# Fitting a minibinder to a DUF7793 protein

A phenylalanine sits on a helix of our target, a DUF7793 domain-containing protein from unclassified Flavobacteriales. A 93-residue minibinder lays its first and third helices across that ring and the surrounding surface. Every structure and outcome here is computed, not measured.

Target sequence: MVANNIHTQLNHAEIIHLQHNLYLLKFDDNYEIELEDAIEIDQAFIKITNNQPFCVVVDARNKYSSVSNDARNFFANDPEILPIRKKIALVVNNMPTRMIANFFVKFNRPKTPTKVFNDYSKAIDWLNEE

Starting binder: NEAIQAAKAILQLLSSIKGLKEEVKEIMKEAKEFEKEYPKYKKHAERILKKLREIYEELKKDRPDIAKLKRLIEKAAEALQELLRALRRDAQQ

Backbone model:
């Protein structure tokens, strides 16, 4: 094994395989993810998971990355990812980012079960629950 | 059968709207706390609170206008994105 964790670098995001079916997603700092980026990310997940069920923790503790409305709608509704993406945990470390994340989770209601956390360890615990 | 499916869709939407009323109150509480803690962004907070109040008042109606709610939610989303853009600009300095 070349490294303990396999890293997949994309144009404006990085996917890190943590263990089993659990993955970490990070967006570039100070960048707004566009539709093209969202398509690339979901296709990468399909490839690296070999189209098998997975959970993802999104580490949004970096400074103020964001997701455009088109990209957000794509993530929420991508028919290729929905059958295999089982849970999403969003980790944020500041109140304005938490408020924004809570709004979008509640009003854009992604079909994948999604929760917002201010503690990475609690997010991992939740993703490991049945 | 089309009438039955339409009735089910309306009932599901009405149940979702009722739940949204409580969730809007929670986000308004967060926005008020944000306004107190981040006075630099008071204007952004006031804009967000104004839209959330408009959503809440519409949700309180006996027969909320779904098209109006959708438009108000989009405007609230825009206000939140403007706050995020302001936070991003300040973080880059």
């Amino acid at each position: 094994m070349v490294a303990n964790n396999i890293h997949t670098q994309l144009n404006h995001a990085e996917i890190i395989h943590l263990q089993h079916n659990l993955y970490l997603l990070k967006f570039d700092d100070n960048y707004e993810i566009e539709l093209e980026d969202a398509i690339e990310i979901d296709q990468a997940f399909i490839k690296i998971t070999n189209n098998q069920p997975f959970c993802v923790v999104v580490d949004a503790r970096n400074k103020y990355s964001s997701v455009s409305n088109d990209a957000r709608n794509f993530f929420a509704n991508d028919p290729e990812i929905l059958p295999i993406r089982k849970k999403i945990a969003l980790v944020v470390n500041n109140m304005p980012t938490r408020m924004i994340a809570n709004f979008f989770v509640k009003f854009n209601r992604p079909k994948t079960p999604t929760k917002v956390f201010n503690d990475y360890s609690k997010a991992i615990d939740w993703l490991n629950e049945e | 059968n089309e009438a039955i499916q339409a009735a089910k869709a309306i009932l599901q939407l009405l149940s979702s709207i009722k739940g949204l009323k409580e969730e809007v109150k929670e986000i308004m509480k967060e926005a008020k706390e944000f306004e107190k803690e981040y006075p630099k962004y008071k204007k952004h907070a006031e804009r967000i609170l104004k839209k959330l109040r408009e959503i809440y008042e519409e949700l309180k109606k006996d027969r909320p206008d779904i098209a109006k709610l959708k438009r108000l939610i989009e405007k609230a989303a825009e206000a939140l994105q403007e706050l995020l853009r302001a936070l991003r600009r300040d973080a880059q300095q």

That ring is target Phe103. All substitutions are in the binder, and each variant is built on and compared with the parent sequence, the best design so far.

## A31R + L80Y

Binder Ala31 in helix 1 grazes target Met99, while Leu80 in helix 3 rests on target Met99, Ile100 and Phe103. What does enlarging both do to binding?

Result: Predicted binding becomes much weaker. No reliable pose emerges, so contacts cannot explain why, though crowding is plausible.

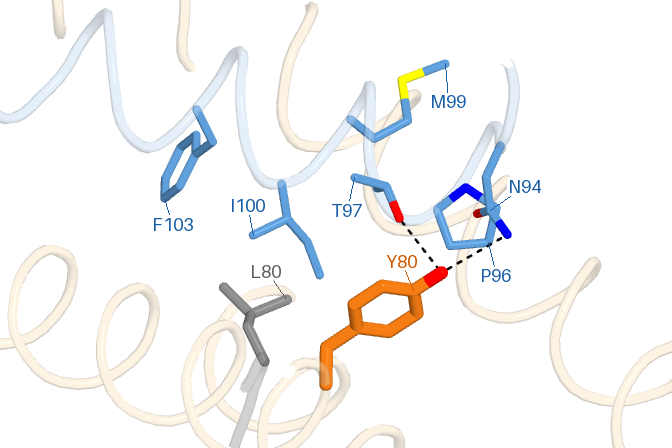
L80Y (old side chain gray, new orange) beside target residues (blue) including Met99, Ile100 and Phe103. Only one of the repeated predictions is pictured each time, with dashes for its possible hydrogen bonds; some don't hold up in repeat predictions, and the text doesn't count them.

## Q81A + R88G

In helix 3, Gln81 hydrogen-bonds to the backbone of target Val67. Arg88 pairs with target Glu32 and hydrogen-bonds to Ser66 and the Tyr64 backbone. How does trimming both affect affinity?

Result: It reduces predicted affinity. Both replacements only brush the target's loops, and the missing polar bonds probably explain the drop.

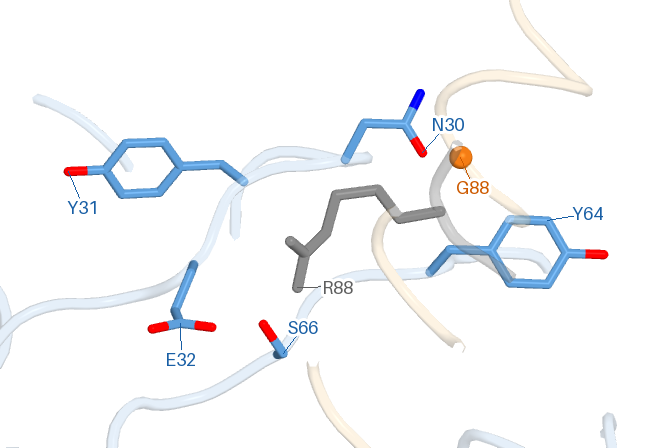
R88G near target Asn30, Glu32, Tyr64 and Ser66.

## E74D + Q81N + L84M

Along helix 3, Glu74 has no steady partner, Gln81 bonds to target Val67, and Leu84 contacts target Tyr64, Ser66 and Ile100. Where does this variant land relative to the parent sequence?

Result: Above it in the predictions, so all three substitutions carry forward. Asp74's backbone bonds to target Asn69, Asn81 keeps the Val67 bond, and Met84 additionally reaches target Pro96 and Thr97. Flexible methionine may fit better, though its contribution is not isolated.

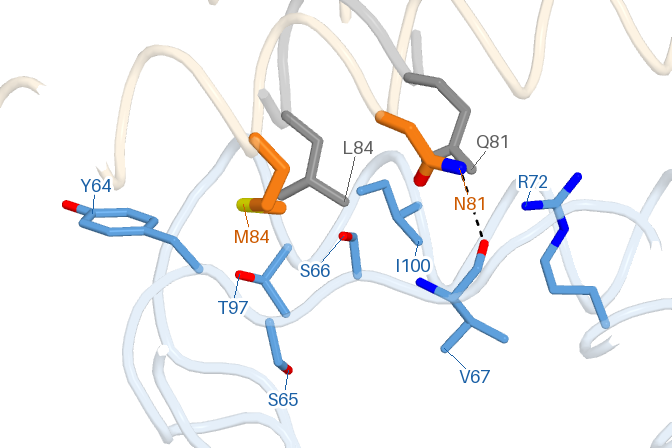
L84M and Q81N with target Tyr64, Ser66, Val67 and Ile100.

## A31Y + D74Y

Binder Ala31 lies near target Met99, and Asp74 meets target Asn69. Should two tyrosines enhance or reduce affinity?

Result: They are expected to reduce it sharply. Tyr74 adds contacts with target Asn73 and Phe104, but the pose shifts and binder Val24 leaves target Phe107. The rings may be too bulky for the original fit.

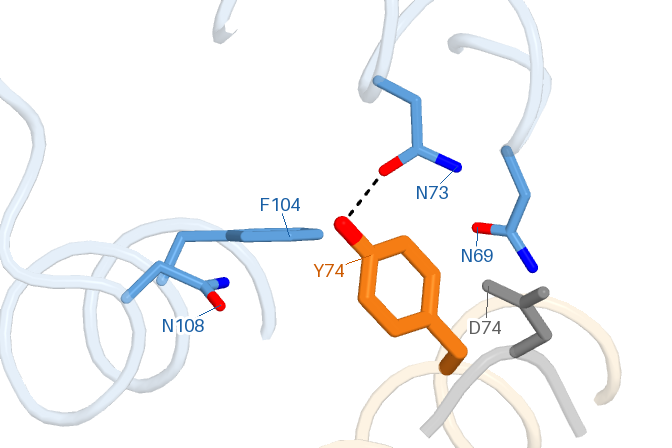
D74Y beside target Asn69, Asn73 and Phe104.

## E30D + L80H

Glu30 in helix 1 touches target Met99 and hydrogen-bonds to Asn102, while binder Leu80 covers the patch around target Phe103. What follows for binding?

Result: Modelled binding becomes much weaker. Asp30 trades its partners for a salt bridge with target Arg98. His80 keeps leucine's neighbors, but its polar ring probably suits them poorly.

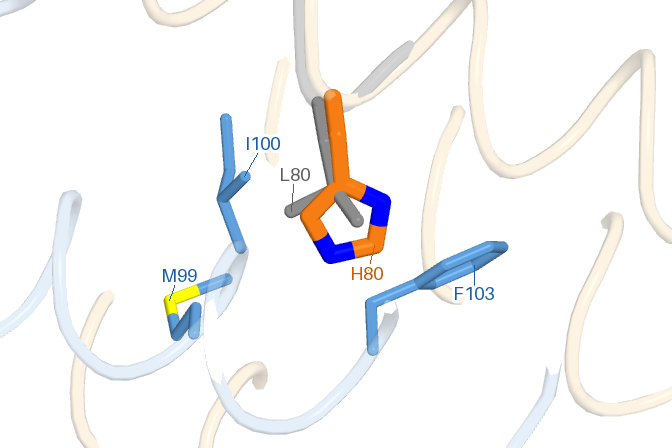
L80H against target Met99, Ile100 and Phe103.

## V24R + E37Y + L87E

In helix 1, Val24 touches target Phe107 and Glu37 touches target Met95. Leu87 in helix 3 meets target Tyr64 and Pro96. What happens to affinity?

Result: Predicted affinity falls steeply. The binder shifts, Arg24 and Tyr37 find no lasting partners, and Glu87 keeps only Tyr64. Placing charges against nonpolar surfaces is a likely cause.

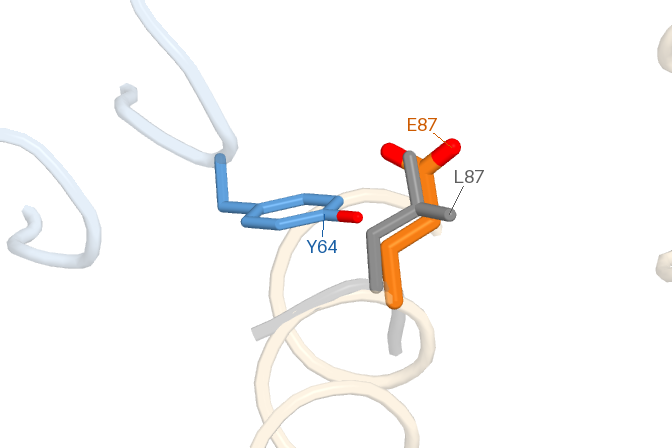
L87E near target Tyr64, with the old binder overlaid on the new pose.

## E30Y + R88L

Binder Glu30 bonds to target Asn102, and Arg88 to target Tyr64 and Ser66. Where does a variant without these two charges stand?

Result: Far below the parent sequence, as computed. Tyr30 bonds to target Arg98 instead, while Leu88 still touches target Asn30 and Tyr64 but loses the hydrogen bonds. Packing seems a poor replacement for the original bonds.

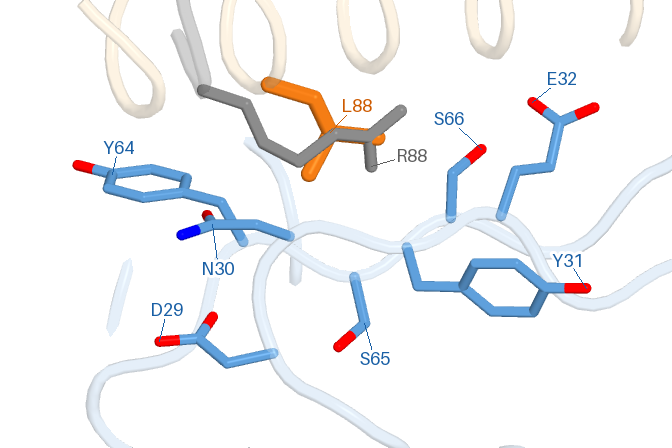
R88L among target Asn30, Glu32, Tyr64 and Ser66.

## E23D + A77G

Glu23 in helix 1 touches target Lys106 and pairs with Arg109. Ala77 in helix 3 rests on target Phe103. Is shortening both likely to enhance or reduce affinity?

Result: It is expected to enhance affinity, and this becomes the parent sequence. Asp23 forms a salt bridge with Lys106, while Gly77 only skims the target. Better charge pairing or extra room beside Phe103 could be responsible.

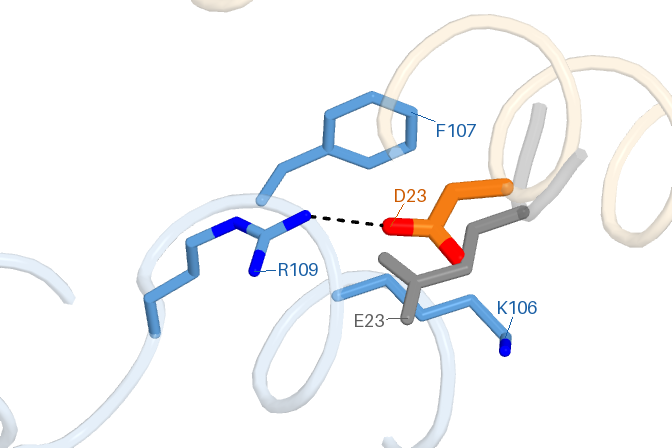
E23D with target Lys106, Phe107 and Arg109.

## E2L + L13I + E30L

In helix 1, Glu2 and Leu13 make no steady target contact, whereas Glu30 bonds to target Asn102. How does binding respond?

Result: It is predicted to weaken. Positions 2 and 13 stay off the interface. Leu30 touches target Met99 and Asn102 but cannot supply the hydrogen bond, a plausible reason for the loss.

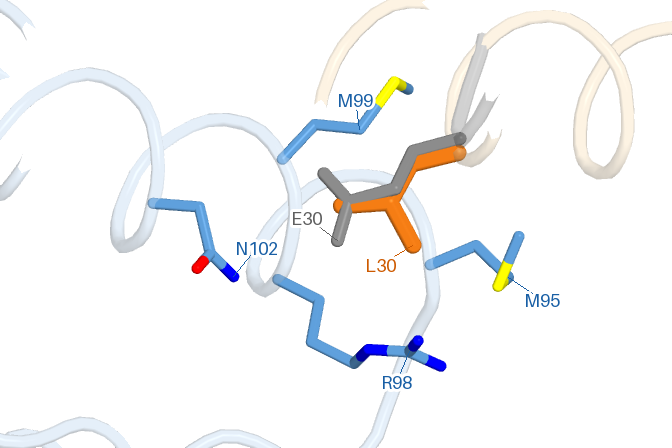
E30L beside target Arg98, Met99 and Asn102.

## A9N + L20P + F34Y

Along helix 1, Ala9 has no steady partner, Leu20 touches target Phe107, and Phe34 covers target Met95, Pro96 and Met99. What do these substitutions do to affinity?

Result: They greatly reduce computed affinity. Asn9 gains bonds to target Asn108 and Lys111, and Tyr34 keeps the ring's contacts, but Pro20 loses Phe107. Proline, which disrupts helices, is the main suspect.

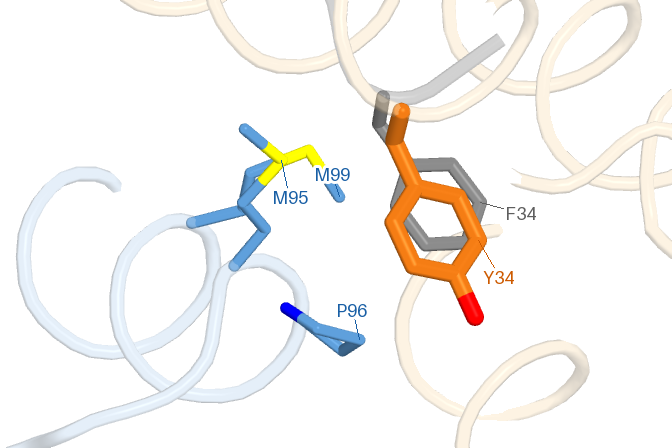
F34Y over target Met95, Pro96 and Met99.

## L20V + A76G

Binder Leu20 leans on target Phe107, and Ala76 in helix 3 on target Phe103. Where do smaller residues place the variant?

Result: On par in the predictions, and the parent sequence stays. Val20 still reaches Phe107, while Gly76 hardly meets Phe103, suggesting that alanine's methyl contributes little.

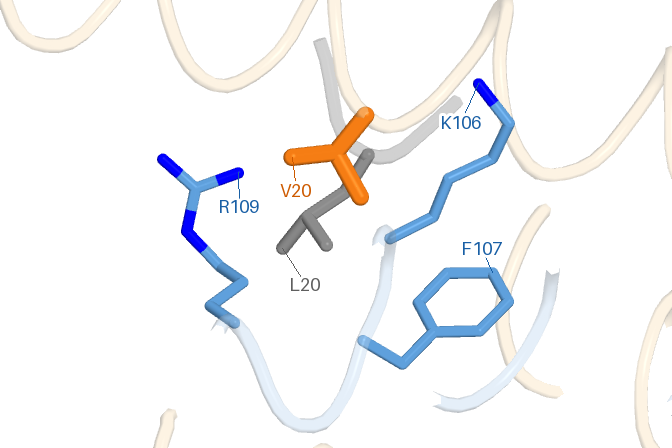
L20V near target Lys106, Phe107 and Arg109.

## E30Q + D74E

Binder Glu30 bonds to target Asn102, and Asp74's backbone to target Asn69. Should these conservative substitutions enhance or reduce affinity?

Result: They are expected to reduce it. Glu74 keeps the backbone bond, but Gln30 loses Asn102, and binder Glu26 loses its salt bridge to target Lys106. Either loss could matter.

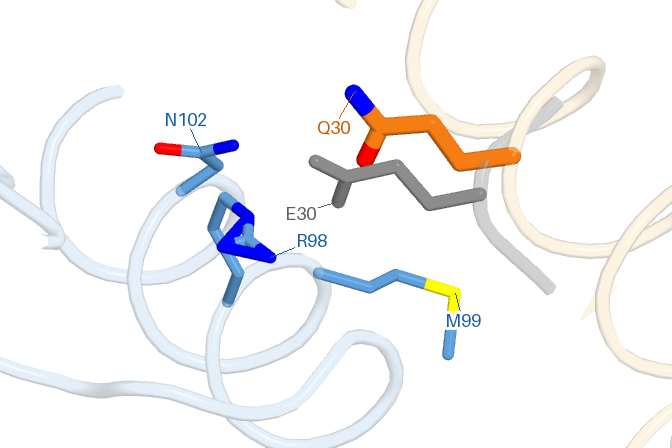
E30Q with target Arg98, Met99 and Asn102.

## I73L + L83I

In helix 3, Ile73 contacts target Phe103 and Phe107, while Leu83 grazes target Pro96 and Met99. What consequence does swapping isomers have?

Result: Essentially none for predicted binding, so the parent sequence stays. Both positions keep their partners, and the exact branching appears unimportant here.

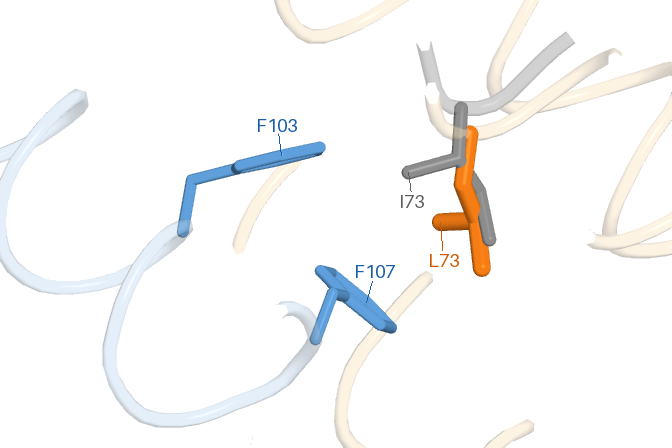
I73L against target Phe103 and Phe107.

## I27L + F34Y + L87I

Ile27 in helix 1 touches target Asn102, Lys106 and Phe107. Binder Phe34 and Leu87 both meet target Pro96. Does affinity move?

Result: Predicted affinity is about unchanged, and the substitutions are not kept. All three positions hold their contacts, and Leu27 adds target Phe103. Similar shapes seem to serve equally well.

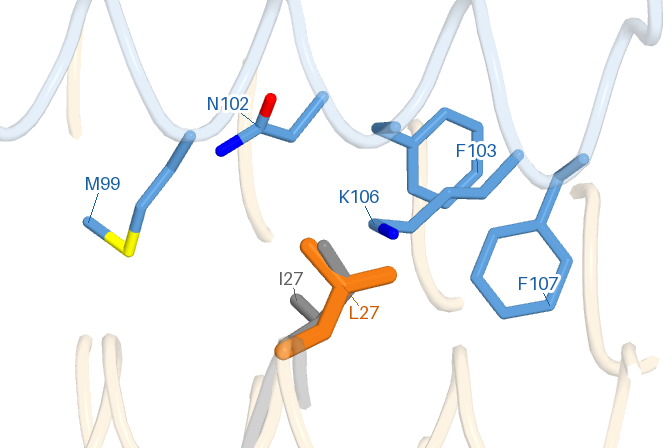
I27L among target Asn102, Phe103, Lys106 and Phe107.

## F34L + G77D + L80I

Binder Phe34 and Leu80 share target Met99, while Gly77 skims target Asn69, Arg72 and Phe103. Where does this variant land?

Result: Far below the parent sequence in predicted binding. Leu34 keeps its partners and Asp77 pairs with Arg72, but Ile80 trades Met99 for target Phe104, and binder Ile73 leaves Phe103. Disturbed central packing may outweigh the new salt bridge.

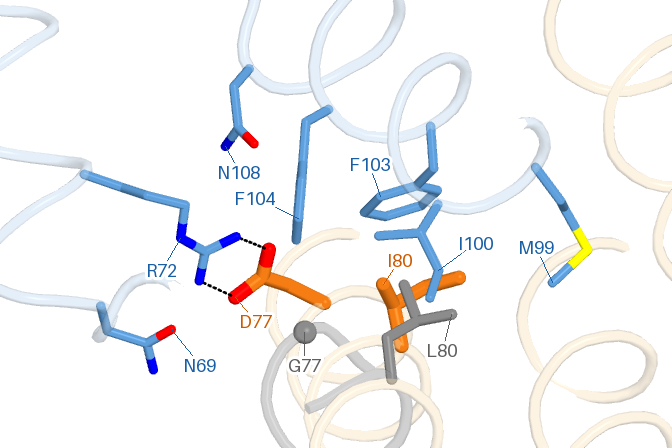
L80I and G77D with target Arg72, Ile100, Phe103 and Phe104.

## L20T + I27V + N81G

Binder Leu20 and Ile27 share target Phe107, while Asn81 bonds to target Val67 and Arg72. Is trimming all three enhancing or reducing?

Result: It is expected to reduce affinity. Thr20 keeps Phe107, but Val27 reaches only target Phe103, and Gly81 loses both bonds. Lost reach at 27 and 81 is a likely explanation.

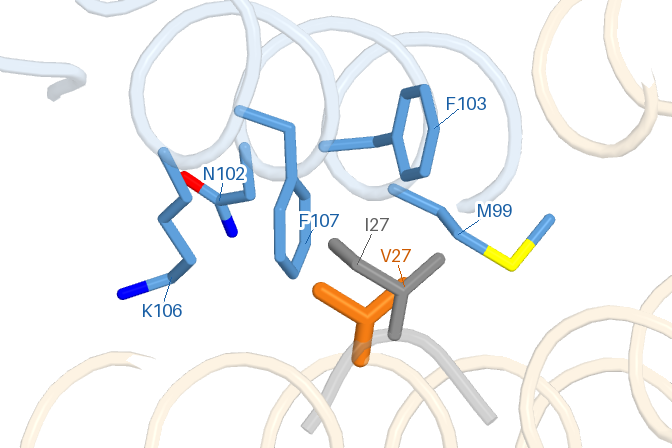
I27V near target Asn102, Phe103, Lys106 and Phe107.

## The final design: E23D + E74D + A77G + Q81N + L84M

The best design carries these five substitutions. It is predicted to bind far better than the starting binder, with a confidently modelled interface.

Final binder: NEAIQAAKAILQLLSSIKGLKEDVKEIMKEAKEFEKEYPKYKKHAERILKKLREIYEELKKDRPDIAKLKRLIDKAGEALNELMRALRRDAQQ

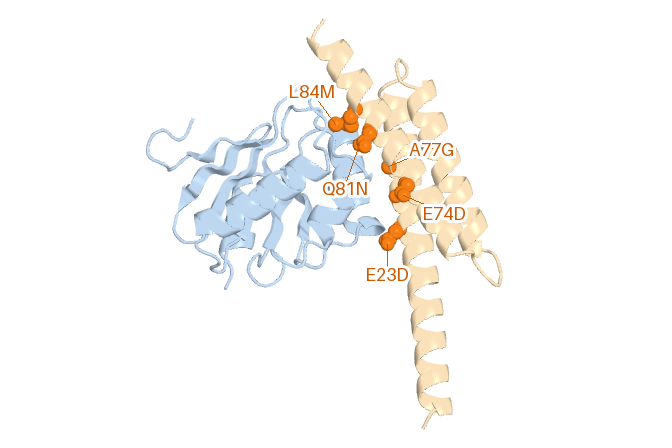
The final complex, with the target pale blue, the binder pale orange and the substituted side chains as orange spheres.

## What this target wants

The predictions favor a nonpolar center. Binder Leu80 covers target Met99, Ile100 and Phe103, and every variant replacing it fares far worse. Binder positions 20, 24, 27 and 73 surround target Phe107 with aliphatic side chains. An aromatic ring at binder 34, methionine at 84 and leucine or isoleucine at 87 suit the surface around target Pro96.

At the rim, the predictions favor specific polar partners: binder Asp23 and Glu26 for target Lys106, Glu30 for target Asn102, Asn81 for target Val67, and Arg88 for target Tyr64 and Ser66. Every replacement of Glu30 loses its hydrogen bond and comes with weaker predicted binding.

Because substitutions always come in groups, these single-position preferences are inferences. With that caution, the predictions favor keeping binder positions 31 and 77 small, and avoiding charges at 24 and 87, a bulky ring at 74 and proline within helix 1.